Q: The target is a bacterial DUF5872 domain-containing protein: MPSKKSFKRSKRSSKGKKSRGLKKTQGRLKLSKITRSPIKGKKLRAHFSDGTHTDFGAAGMSDYTKHKDSDRMKRYLSRHRKRENWKSPKTPGALSRWVLWNKPSLRDSIRDYKKRFNL

The starting antibody Fv, with VH and VL each numbered sequentially, is: VH: QVQLVQSGAEVKKPGASVKVSCKASGYTFTSHNMHWVRQAPGQGLEWMGYINPENGNTKYNEKFKGKATMTSDTSASTAYMELSSLRSDDTAVYYCARVSLINQYGLDYWGQGTTVTVSS VL: DIVMTQSPSTLSASVGDRVTITCKASQSISNYLAWYQQKPGKAPKLLISDAKTLQSGVPSRFSGSGSGTEFTLTISSLQPDDFATYFCQQNVIYPRTFGQGTKLEIK

Structure prediction before any mutation:
């Protein structure tokens, strides 16, 4: 694809609403897998179908999937909400929010992250 | 100012149920979990559990599973705790308390307490 | 469950005394410890969080120390308003647990 007629795609809501895409393209972005991060100080790495990756989560710190403590989660959300864009799925903040600080199970959190962002 | 106001004292027979209310004001009700703590006469404090008012999720001390049911009504900014199948050893003062988000989860505001007396 | 053990259970003291109340945890709780004061017929009041941090409005004669498994609450010069029961609480895991309390009485 690739003349410069962008990779802006039609956006689709799960509610049946359609935004028109322009594509292009590799297909829609998918989450391929989540692995341990090879980067010092990071917990996990998200791998995306476009060949990119994002490292997220501070190593050595607990998270909701480990402690399952909703009070700690509310504090985390209160501290981070103003500083992070939780609607942009590839950002470290969004990945931490939705994978590490979302549901008490890592598996369920990853599943919800994929569903929330249609990945 | 943060305030938690609880329902009044209750006297019950064994086998009955009671529902204690805790009305919150002065803060965003859904931003803090609400905890419940009991104190039997002459005894110390015992943590019973919490409710997350944003989504209704609860965490119970195992000792009170099946005894206590915690709910909330976001439109009324009110948390509730129901105690079922009351026995005389359920006689206690029951407190609601809000968790702090800035002080590693201390209970920073408490209701005045609701005395539940169960006598046969 | 993490058992919190306070000592002494009862403490008699005079106005002006320096008093120390000890709280021990059955396993490390880092600094996830709170102290509460309770007067008869009243709800507990949060005095100290994070082992050492005074809550707003709490007099500076109160102080907390410790980390890990041993913690102290100190009142440097006891005042009449300080006669009450004091509880510690760990906030590291569920269930949250309190010490059994220390009743501070006038001598």
């Amino acid at each position: 694809m690739p003349s410069k007629k962008s990779f802006k795609r039609s956006k689709r809501s799960s509610k049946g609403k359609k935004s028109r895409g322009l594509k292009k393209t590799q297909g829609r972005l998918k989450l391929s897998k989540i692995t341990r991060s090879p980067i010092k100080g990071k917990k996990l790495r998200a791998h995306f179908s476009d060949g990119t990756h994002t490292d997220f989560g501070a190593a050595g710190m607990s998270d909701y999937t480990k402690h399952k403590d909703s009070d700690r989660m509310k504090r985390y959300l209160s501290r981070h909400r103003k500083r992070e864009n939780w609607k942009s799925p590839k950002t470290p903040g969004a990945l931490s929010r939705w994978v590490l600080w979302n549901k008490p199970s890592l598996r369920d959190s990853i599943r919800d992250y994929k569903k929330r962002f249609n990945l | 100012q943060v305030q938690l106001v609880q329902s009044g004292a209750e006297v019950k027979k064994p086998g009955a149920s009671v529902k204690v209310s805790c009305k919150a004001s002065g803060y965003t009700f859904t931003s803090h979990n609400m905890h419940w703590v009991r104190q039997a006469p002459g005894q110390g404090l015992e943590w019973m559990g919490y409710i997350n008012p944003e989504n209704g999720n609860t965490k119970y001390n195992e000792k009170f599973k099946g005894k206590a049911t915690m709910t909330s009504d976001t439109s009324a900014s009110t948390a509730y705790m129901e105690l079922s199948s009351l026995r005389s050893d359920d006689t206690a003062v029951y407190y609601c308390a809000r968790v702090s988000l800035i002080n590693q989860y201390g209970l920073d505001y408490w209701g005045q307490g609701t005395t539940v007396t169960v006598s046969s | 469950d993490i058992v919190m053990t306070q000592s002494p259970s009862t403490l008699s003291a005079s106005v002006g005394d320096r008093v120390t109340i000890t709280c021990k945890a059955s396993q490390s709780i880092s600094n996830y410890l709170a102290w509460y004061q309770q007067k008869p017929g009243k709800a507990p009041k949060l005095l100290i969080s994070d082992a050492k941090t005074l809550q707003s409005g709490v007099p500076s004669r109160f102080s907390g120390s410790g980390s890990g498994t041993e913690f102290t609450l100190t009142i440097s010069s006891l005042q009449p308003d300080d006669f009450a029961t004091y509880f510690c609480q760990q906030n590291v895991i569920y269930p949250r647990t309190f010490g059994q309390g220390t009743k501070l009485e006038i001598k």

A: Every structure and outcome here is computed, and none is measured.

Q: The VH Thr30 backbone hydrogen-bonds to target Lys74. VH Leu101 rests against that lysine, its backbone bonding to target Arg75. Does VH p.Thr30Val/p.Leu101Asp tend to improve or spoil binding?

A: It is predicted to spoil it badly. No reliable pose emerges. Aspartate may be a poor substitute for leucine's nonpolar packing, even beside basic residues, though either replacement could be responsible.

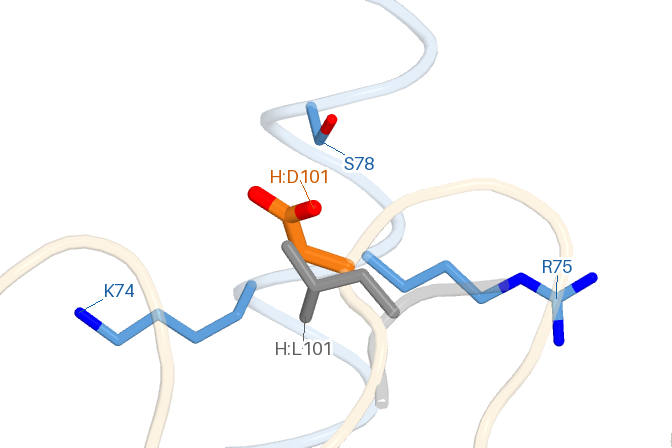
VH p.Leu101Asp, old side chain gray and new orange, with target Lys74, Arg75 and Ser78 in blue. Only one of the repeated predictions is pictured each time, with dashes for its possible hydrogen bonds; only those that persist from model to model count as bonds in the text.

Q: VH Tyr50 lies against target Ser70, while VL Tyr94 touches target Asp69 and hydrogen-bonds to it and Asp71. What does VH p.Tyr50Ser/VL p.Tyr94Ala do to affinity?

A: It sharply reduces predicted affinity. The antibody cannot be placed with confidence, perhaps because removing both rings leaves the interface poorly filled.

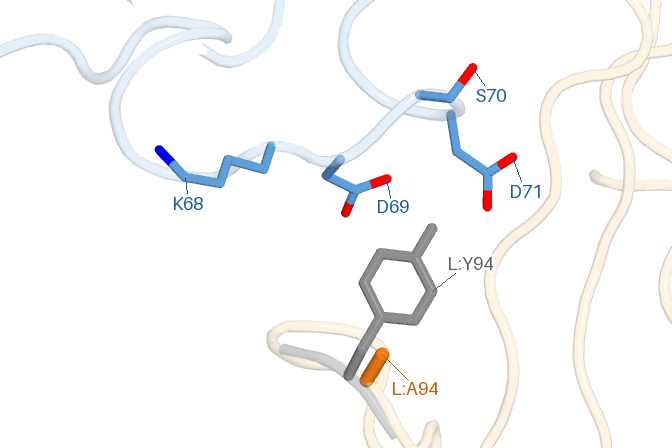
VL p.Tyr94Ala on the earlier pose, near target Asp69 and Asp71.

Q: VH Asn33 hydrogen-bonds to target Ser70 and Asp71 and touches Lys74. VH Tyr105 covers target Asp71, Arg72 and Arg75. Does VH p.Asn33Arg/p.Tyr105Asn improve complementarity?

A: No, modelled binding worsens greatly, with no dependable pose. Arginine may be too long for the polar niche that asparagine occupies, but its effect is not isolated.

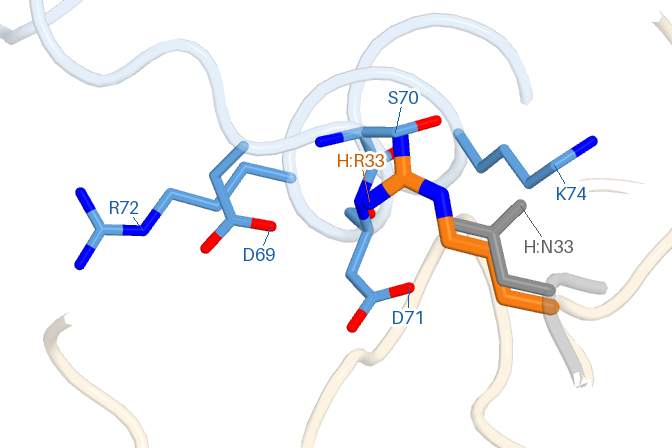
VH p.Asn33Arg on the earlier pose, near target Ser70, Asp71 and Lys74.

Q: VH Asn33 and Leu101 both touch target Lys74. Can I order VH p.Asn33His/p.Leu101Glu without worrying about losing binding?

A: No, expect a steep drop. The new contacts are uncertain. Again a larger residue at VH 33 accompanies an acid at VH 101, and either might disturb the fit.

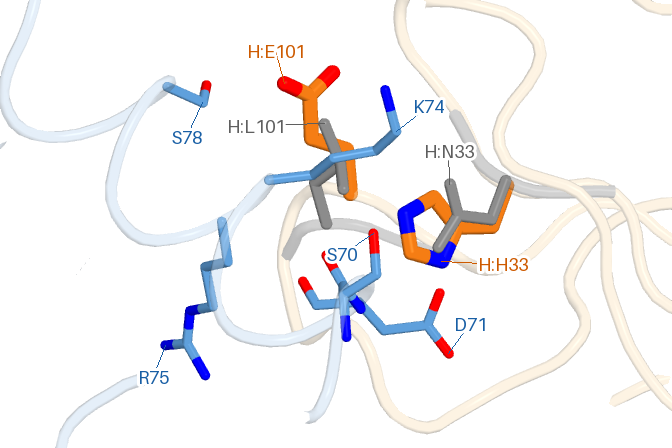
VH p.Asn33His/p.Leu101Glu on the earlier pose, near target Asp71, Lys74 and Arg75.

Q: VH Tyr105 spans target Asp71, Arg72 and Arg75, and VL Tyr94 bonds to target Asp69 and Asp71. Does VH p.Tyr105Ile/VL p.Tyr94Phe favour binding or disfavour it?

A: It favours it in the predictions, and this mutant becomes the working design. VH Ile105 packs only against target Arg75, and VL Phe94, lacking the hydroxyl, simply rests on target Asp69. VH Tyr50 gains contact with target Asp71, while VH Leu101 reaches target Ser78 but loses its backbone bond to Arg75. The new packing may outweigh the lost hydrogen bonds.

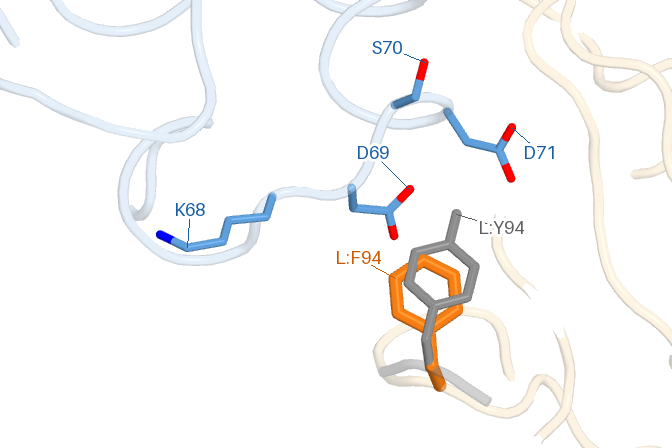
VL p.Tyr94Phe near target Asp69 and Asp71.

Q: VH His35 hydrogen-bonds to target Asp71, and VH Glu54 forms a salt bridge with target Lys74. Is VH p.His35Asn/p.Glu54Gln harmful or helpful?

A: Very harmful, by prediction, and the pose is unresolved. Glutamine cannot form the salt bridge, and the shorter asparagine may not reach the aspartate.

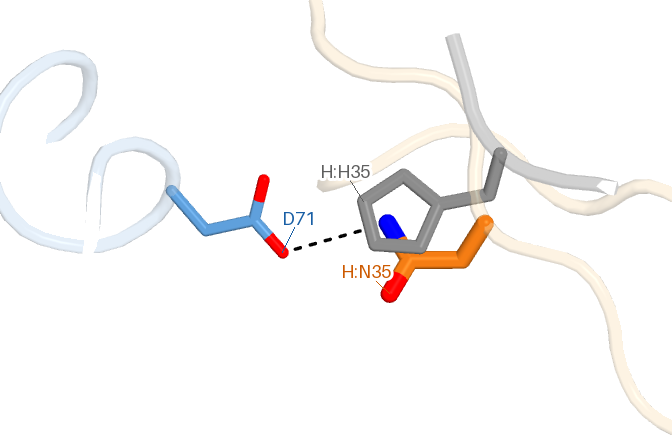
VH p.His35Asn near target Asp71.

Q: VH His32 only grazes target Lys74, whereas VH Asn52 lies against it and hydrogen-bonds to it and Ser70. Does VH p.His32Asp/p.Asn52Asp improve or spoil binding?

A: It spoils computed binding severely. VH Asp32 still grazes target Lys74, and VH Asp52 keeps the serine bond and forms a salt bridge with the lysine. VH Asn33 gains a bond to that lysine and VL Asp50 pairs with target Arg75, while VH Tyr50 leaves target Asp71. These mostly attractive changes do not explain the result.

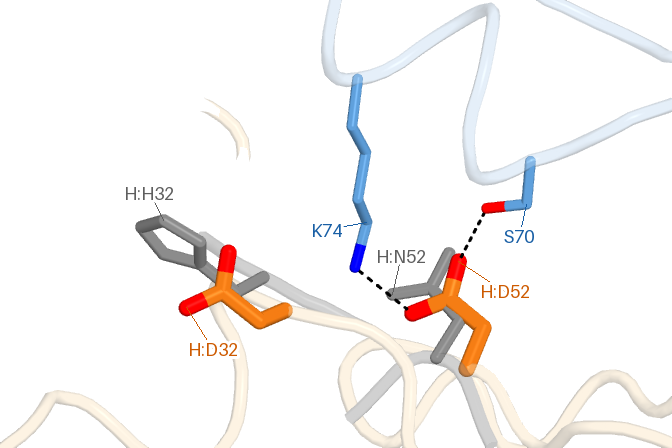
VH p.His32Asp/p.Asn52Asp near target Ser70 and Lys74.

Q: With VH His32 skimming target Lys74 and VL Phe94 resting on target Asp69, what does VH p.His32Gln/VL p.Phe94Lys do to affinity?

A: It is predicted to reduce it. VH Gln32 stays peripheral. VL Lys94 forms a salt bridge with target Asp69, but VL Arg96 loses its own, suggesting that the two compete for one partner.

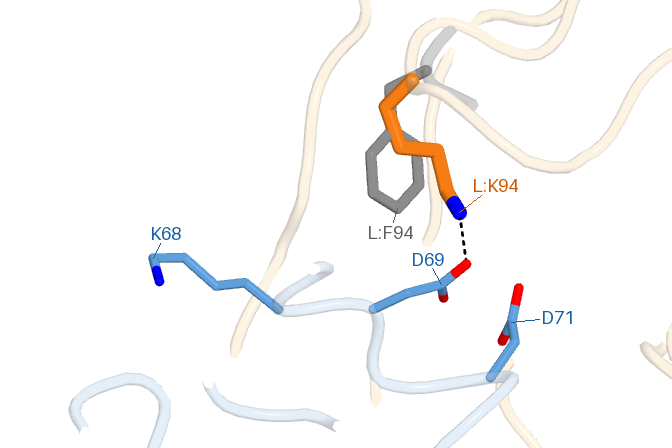
VL p.Phe94Lys near target Lys68, Asp69 and Asp71.

Q: VH Asn103 brushes target Arg75 and Arg79, and VH Ile105 leans on target Arg75. Does VH p.Asn103Glu/p.Ile105Asp improve complementarity?

A: No, predicted binding is far worse, with no trustworthy pose. Acids look suited to these arginines, but the cost of shedding their water may exceed any attraction.

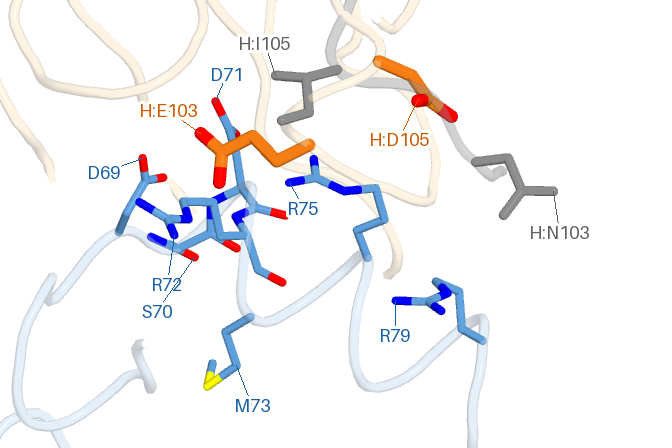
VH p.Asn103Glu/p.Ile105Asp on the earlier pose, near target Arg72, Arg75 and Arg79.

Q: VH Ile105 contacts target Arg75, and VL Tyr32 lightly meets target Arg72 and Arg75. Can I order VH p.Ile105Ser/VL p.Tyr32Ile without losing binding?

A: Yes, binding is expected to hold about steady, and the working design stays unchanged. VH Ser105 hardly reaches target Arg75, and VL Ile32 makes no lasting contact. A new bond from the VH Ser100 backbone to that arginine may compensate.

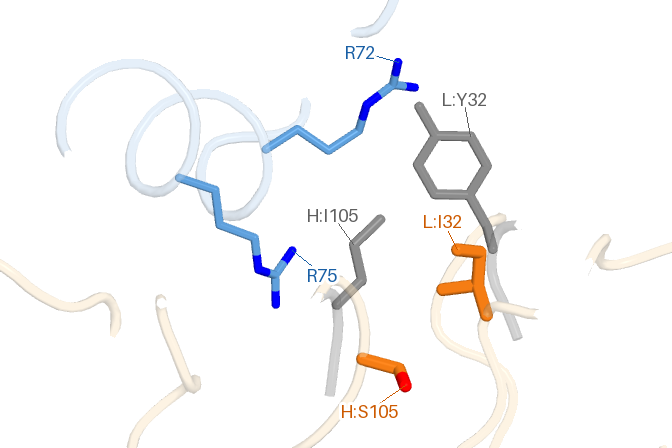
VH p.Ile105Ser/VL p.Tyr32Ile near target Arg72 and Arg75.

Q: VH Asn52 bonds to target Ser70 and Lys74, and VH Ile105 sits against target Arg75. Does VH p.Asn52Thr/p.Ile105Tyr favour binding or disfavour it?

A: It strongly disfavours modelled binding, leaving the pose uncertain. The starting design accommodates this tyrosine, so suspicion falls on threonine, which may not reproduce the amide's hydrogen bonds.

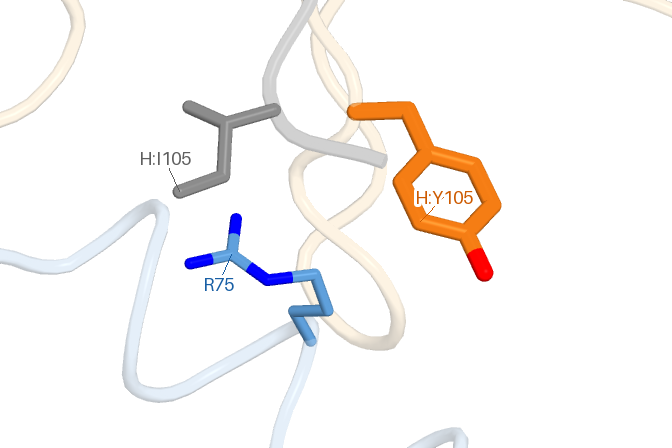
VH p.Ile105Tyr on the earlier pose, near target Arg75.

Q: VH Glu54 pairs with target Lys74, and VL Phe94 lies on target Asp69. Is VH p.Glu54Tyr/VL p.Phe94Ser harmful or helpful?

A: Very harmful, the predictions suggest, and no clear binding arrangement emerges. Losing the charge pair, the ring's packing or both could account for it.

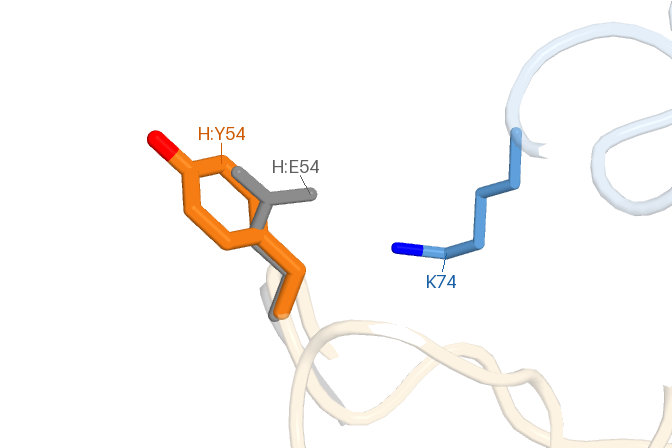
VH p.Glu54Tyr on the earlier pose, near target Lys74.

Q: In CDR-H3, VH Gln104 just reaches target Arg75, while VH Ile105 presses against it. Does VH p.Gln104Ser/p.Ile105Gly tend to improve or spoil binding?

A: It improves predicted binding, and both replacements join the working design. The VH Ser104 backbone hydrogen-bonds to target Arg75, which VH Gly105 scarcely touches. Smaller residues may let the loop bring its backbone closer.

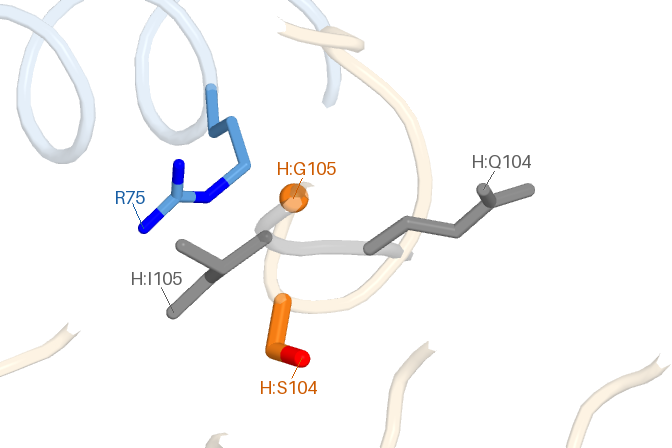
VH p.Gln104Ser/p.Ile105Gly near target Arg75.

Q: VH Tyr50 now bonds to the side chain and backbone of target Ser70 and rests on Asp71. VH Gly105 grazes target Arg75. What does VH p.Tyr50Arg/p.Gly105Tyr do to affinity?

A: Computed affinity falls steeply, without a credible pose. Arginine probably cannot match tyrosine's combination of ring and hydroxyl, and restored bulk at VH 105 may also interfere.

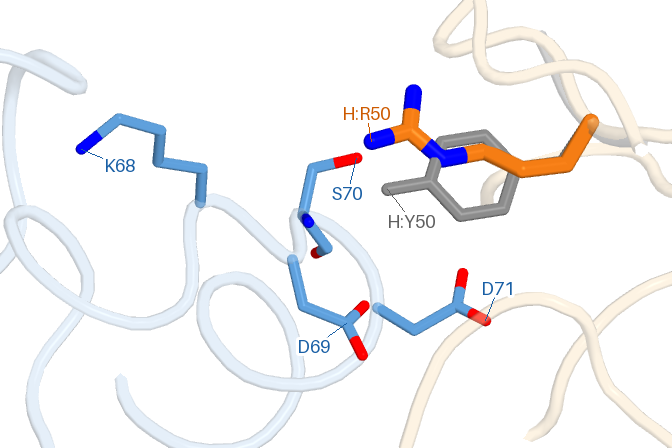
VH p.Tyr50Arg on the earlier pose, near target Asp69, Ser70 and Asp71.

Q: VH Ser31 brushes target Lys74, and VL Arg96 forms salt bridges with target Asp69 and Asp71. Does VH p.Ser31Arg/VL p.Arg96Gln improve complementarity?

A: No, modelled binding is much worse, and the contacts cannot be assigned. The aspartates lose their positive partner while a positive charge arrives near the lysine, and either could hurt.

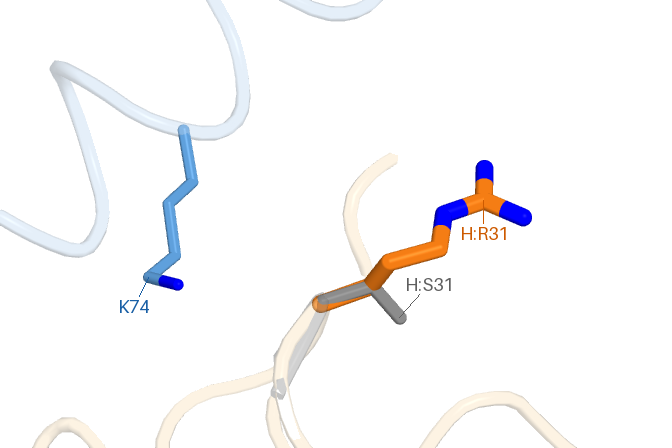
VH p.Ser31Arg on the earlier pose, near target Lys74.

Q: The VH Ser104 backbone bonds to target Arg75, and VL Arg96 bridges target Asp69 and Asp71. Can I order VH p.Ser104Arg/VL p.Arg96Lys without losing binding?

A: Yes, binding is expected to improve, making this mutant the working design. VL Lys96 keeps both salt bridges, and VH Tyr50 gains a hydrogen bond to target Asp69. VH Arg104 only skims target Arg75, and VH Asn103 loses its backbone bond to that residue. Lysine may fit the acidic pair better, but neither replacement can be credited alone.

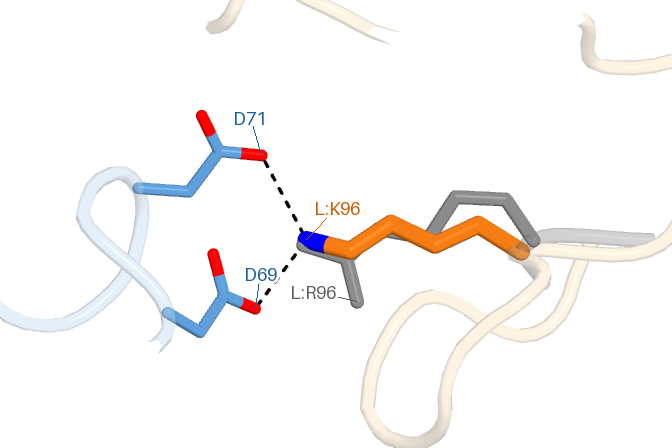
VL p.Arg96Lys near target Asp69 and Asp71.

Q: VL Tyr32 now hydrogen-bonds to target Arg72, and VL Lys96 pairs with target Asp69 and Asp71. Is VL p.Tyr32Leu/p.Lys96Leu harmful or helpful?

A: Very harmful, by prediction, with no settled pose. An earlier mutant tolerates isoleucine at VL 32, so the lost charge at VL 96 is the likelier cause.

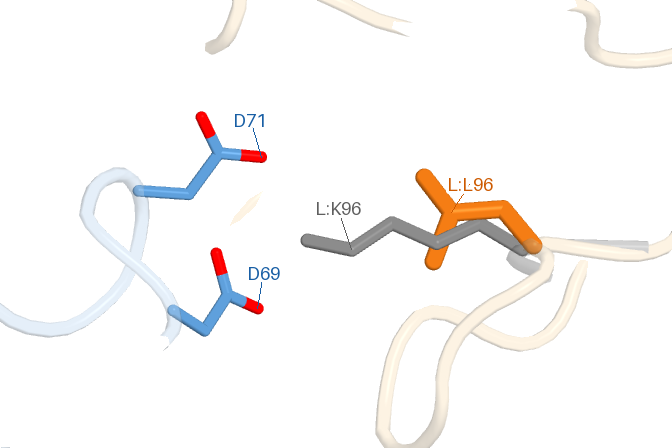
VL p.Lys96Leu on the earlier pose, near target Asp69 and Asp71.

Q: Which design comes out best overall?

A: The one carrying VH p.Gln104Arg/p.Tyr105Gly and VL p.Tyr94Phe/p.Arg96Lys relative to the start. It has a confidently modelled interface and far better predicted binding: VH: QVQLVQSGAEVKKPGASVKVSCKASGYTFTSHNMHWVRQAPGQGLEWMGYINPENGNTKYNEKFKGKATMTSDTSASTAYMELSSLRSDDTAVYYCARVSLINRGGLDYWGQGTTVTVSS VL: DIVMTQSPSTLSASVGDRVTITCKASQSISNYLAWYQQKPGKAPKLLISDAKTLQSGVPSRFSGSGSGTEFTLTISSLQPDDFATYFCQQNVIFPKTFGQGTKLEIK

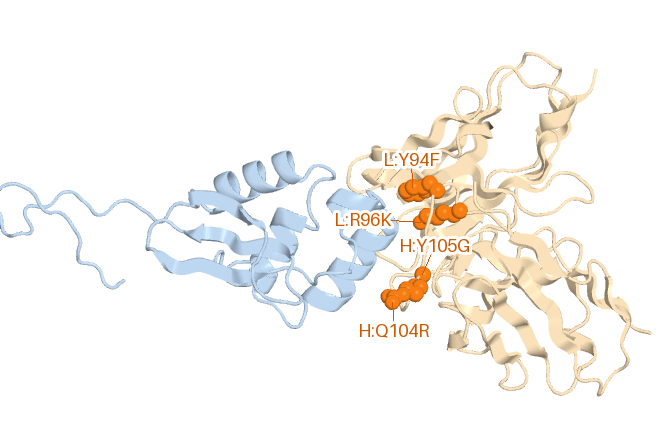
The whole final complex, target pale blue and binder pale orange, with side chains that differ from the start as orange spheres.

Q: What does this target want from a binder?

A: The predictions favour a positive residue at VL 96 for target Asp69, in a loop, and Asp71, in the adjoining helix. Around these they favour aromatic rings at VL 94 and VH 50, hydrogen bonds from VH Asn33 and His35, and packing from VH Val99. Target Lys74 is best served by the VH Thr30 backbone, a neutral amide at VH 52, an acid at VH 54 and nonpolar VH Leu101, which also covers target Arg75 and Ser78. VH 105 can be small, and the bond from VL Tyr32 to target Arg72 may be less important.

Because the replacements come in pairs, these preferences are inferences. The predictions argue against neutralising VH 54 or VL 96, enlarging VH 33, removing the rings at VH 50 or VL 94, or adding acids merely because the nearby helix is basic.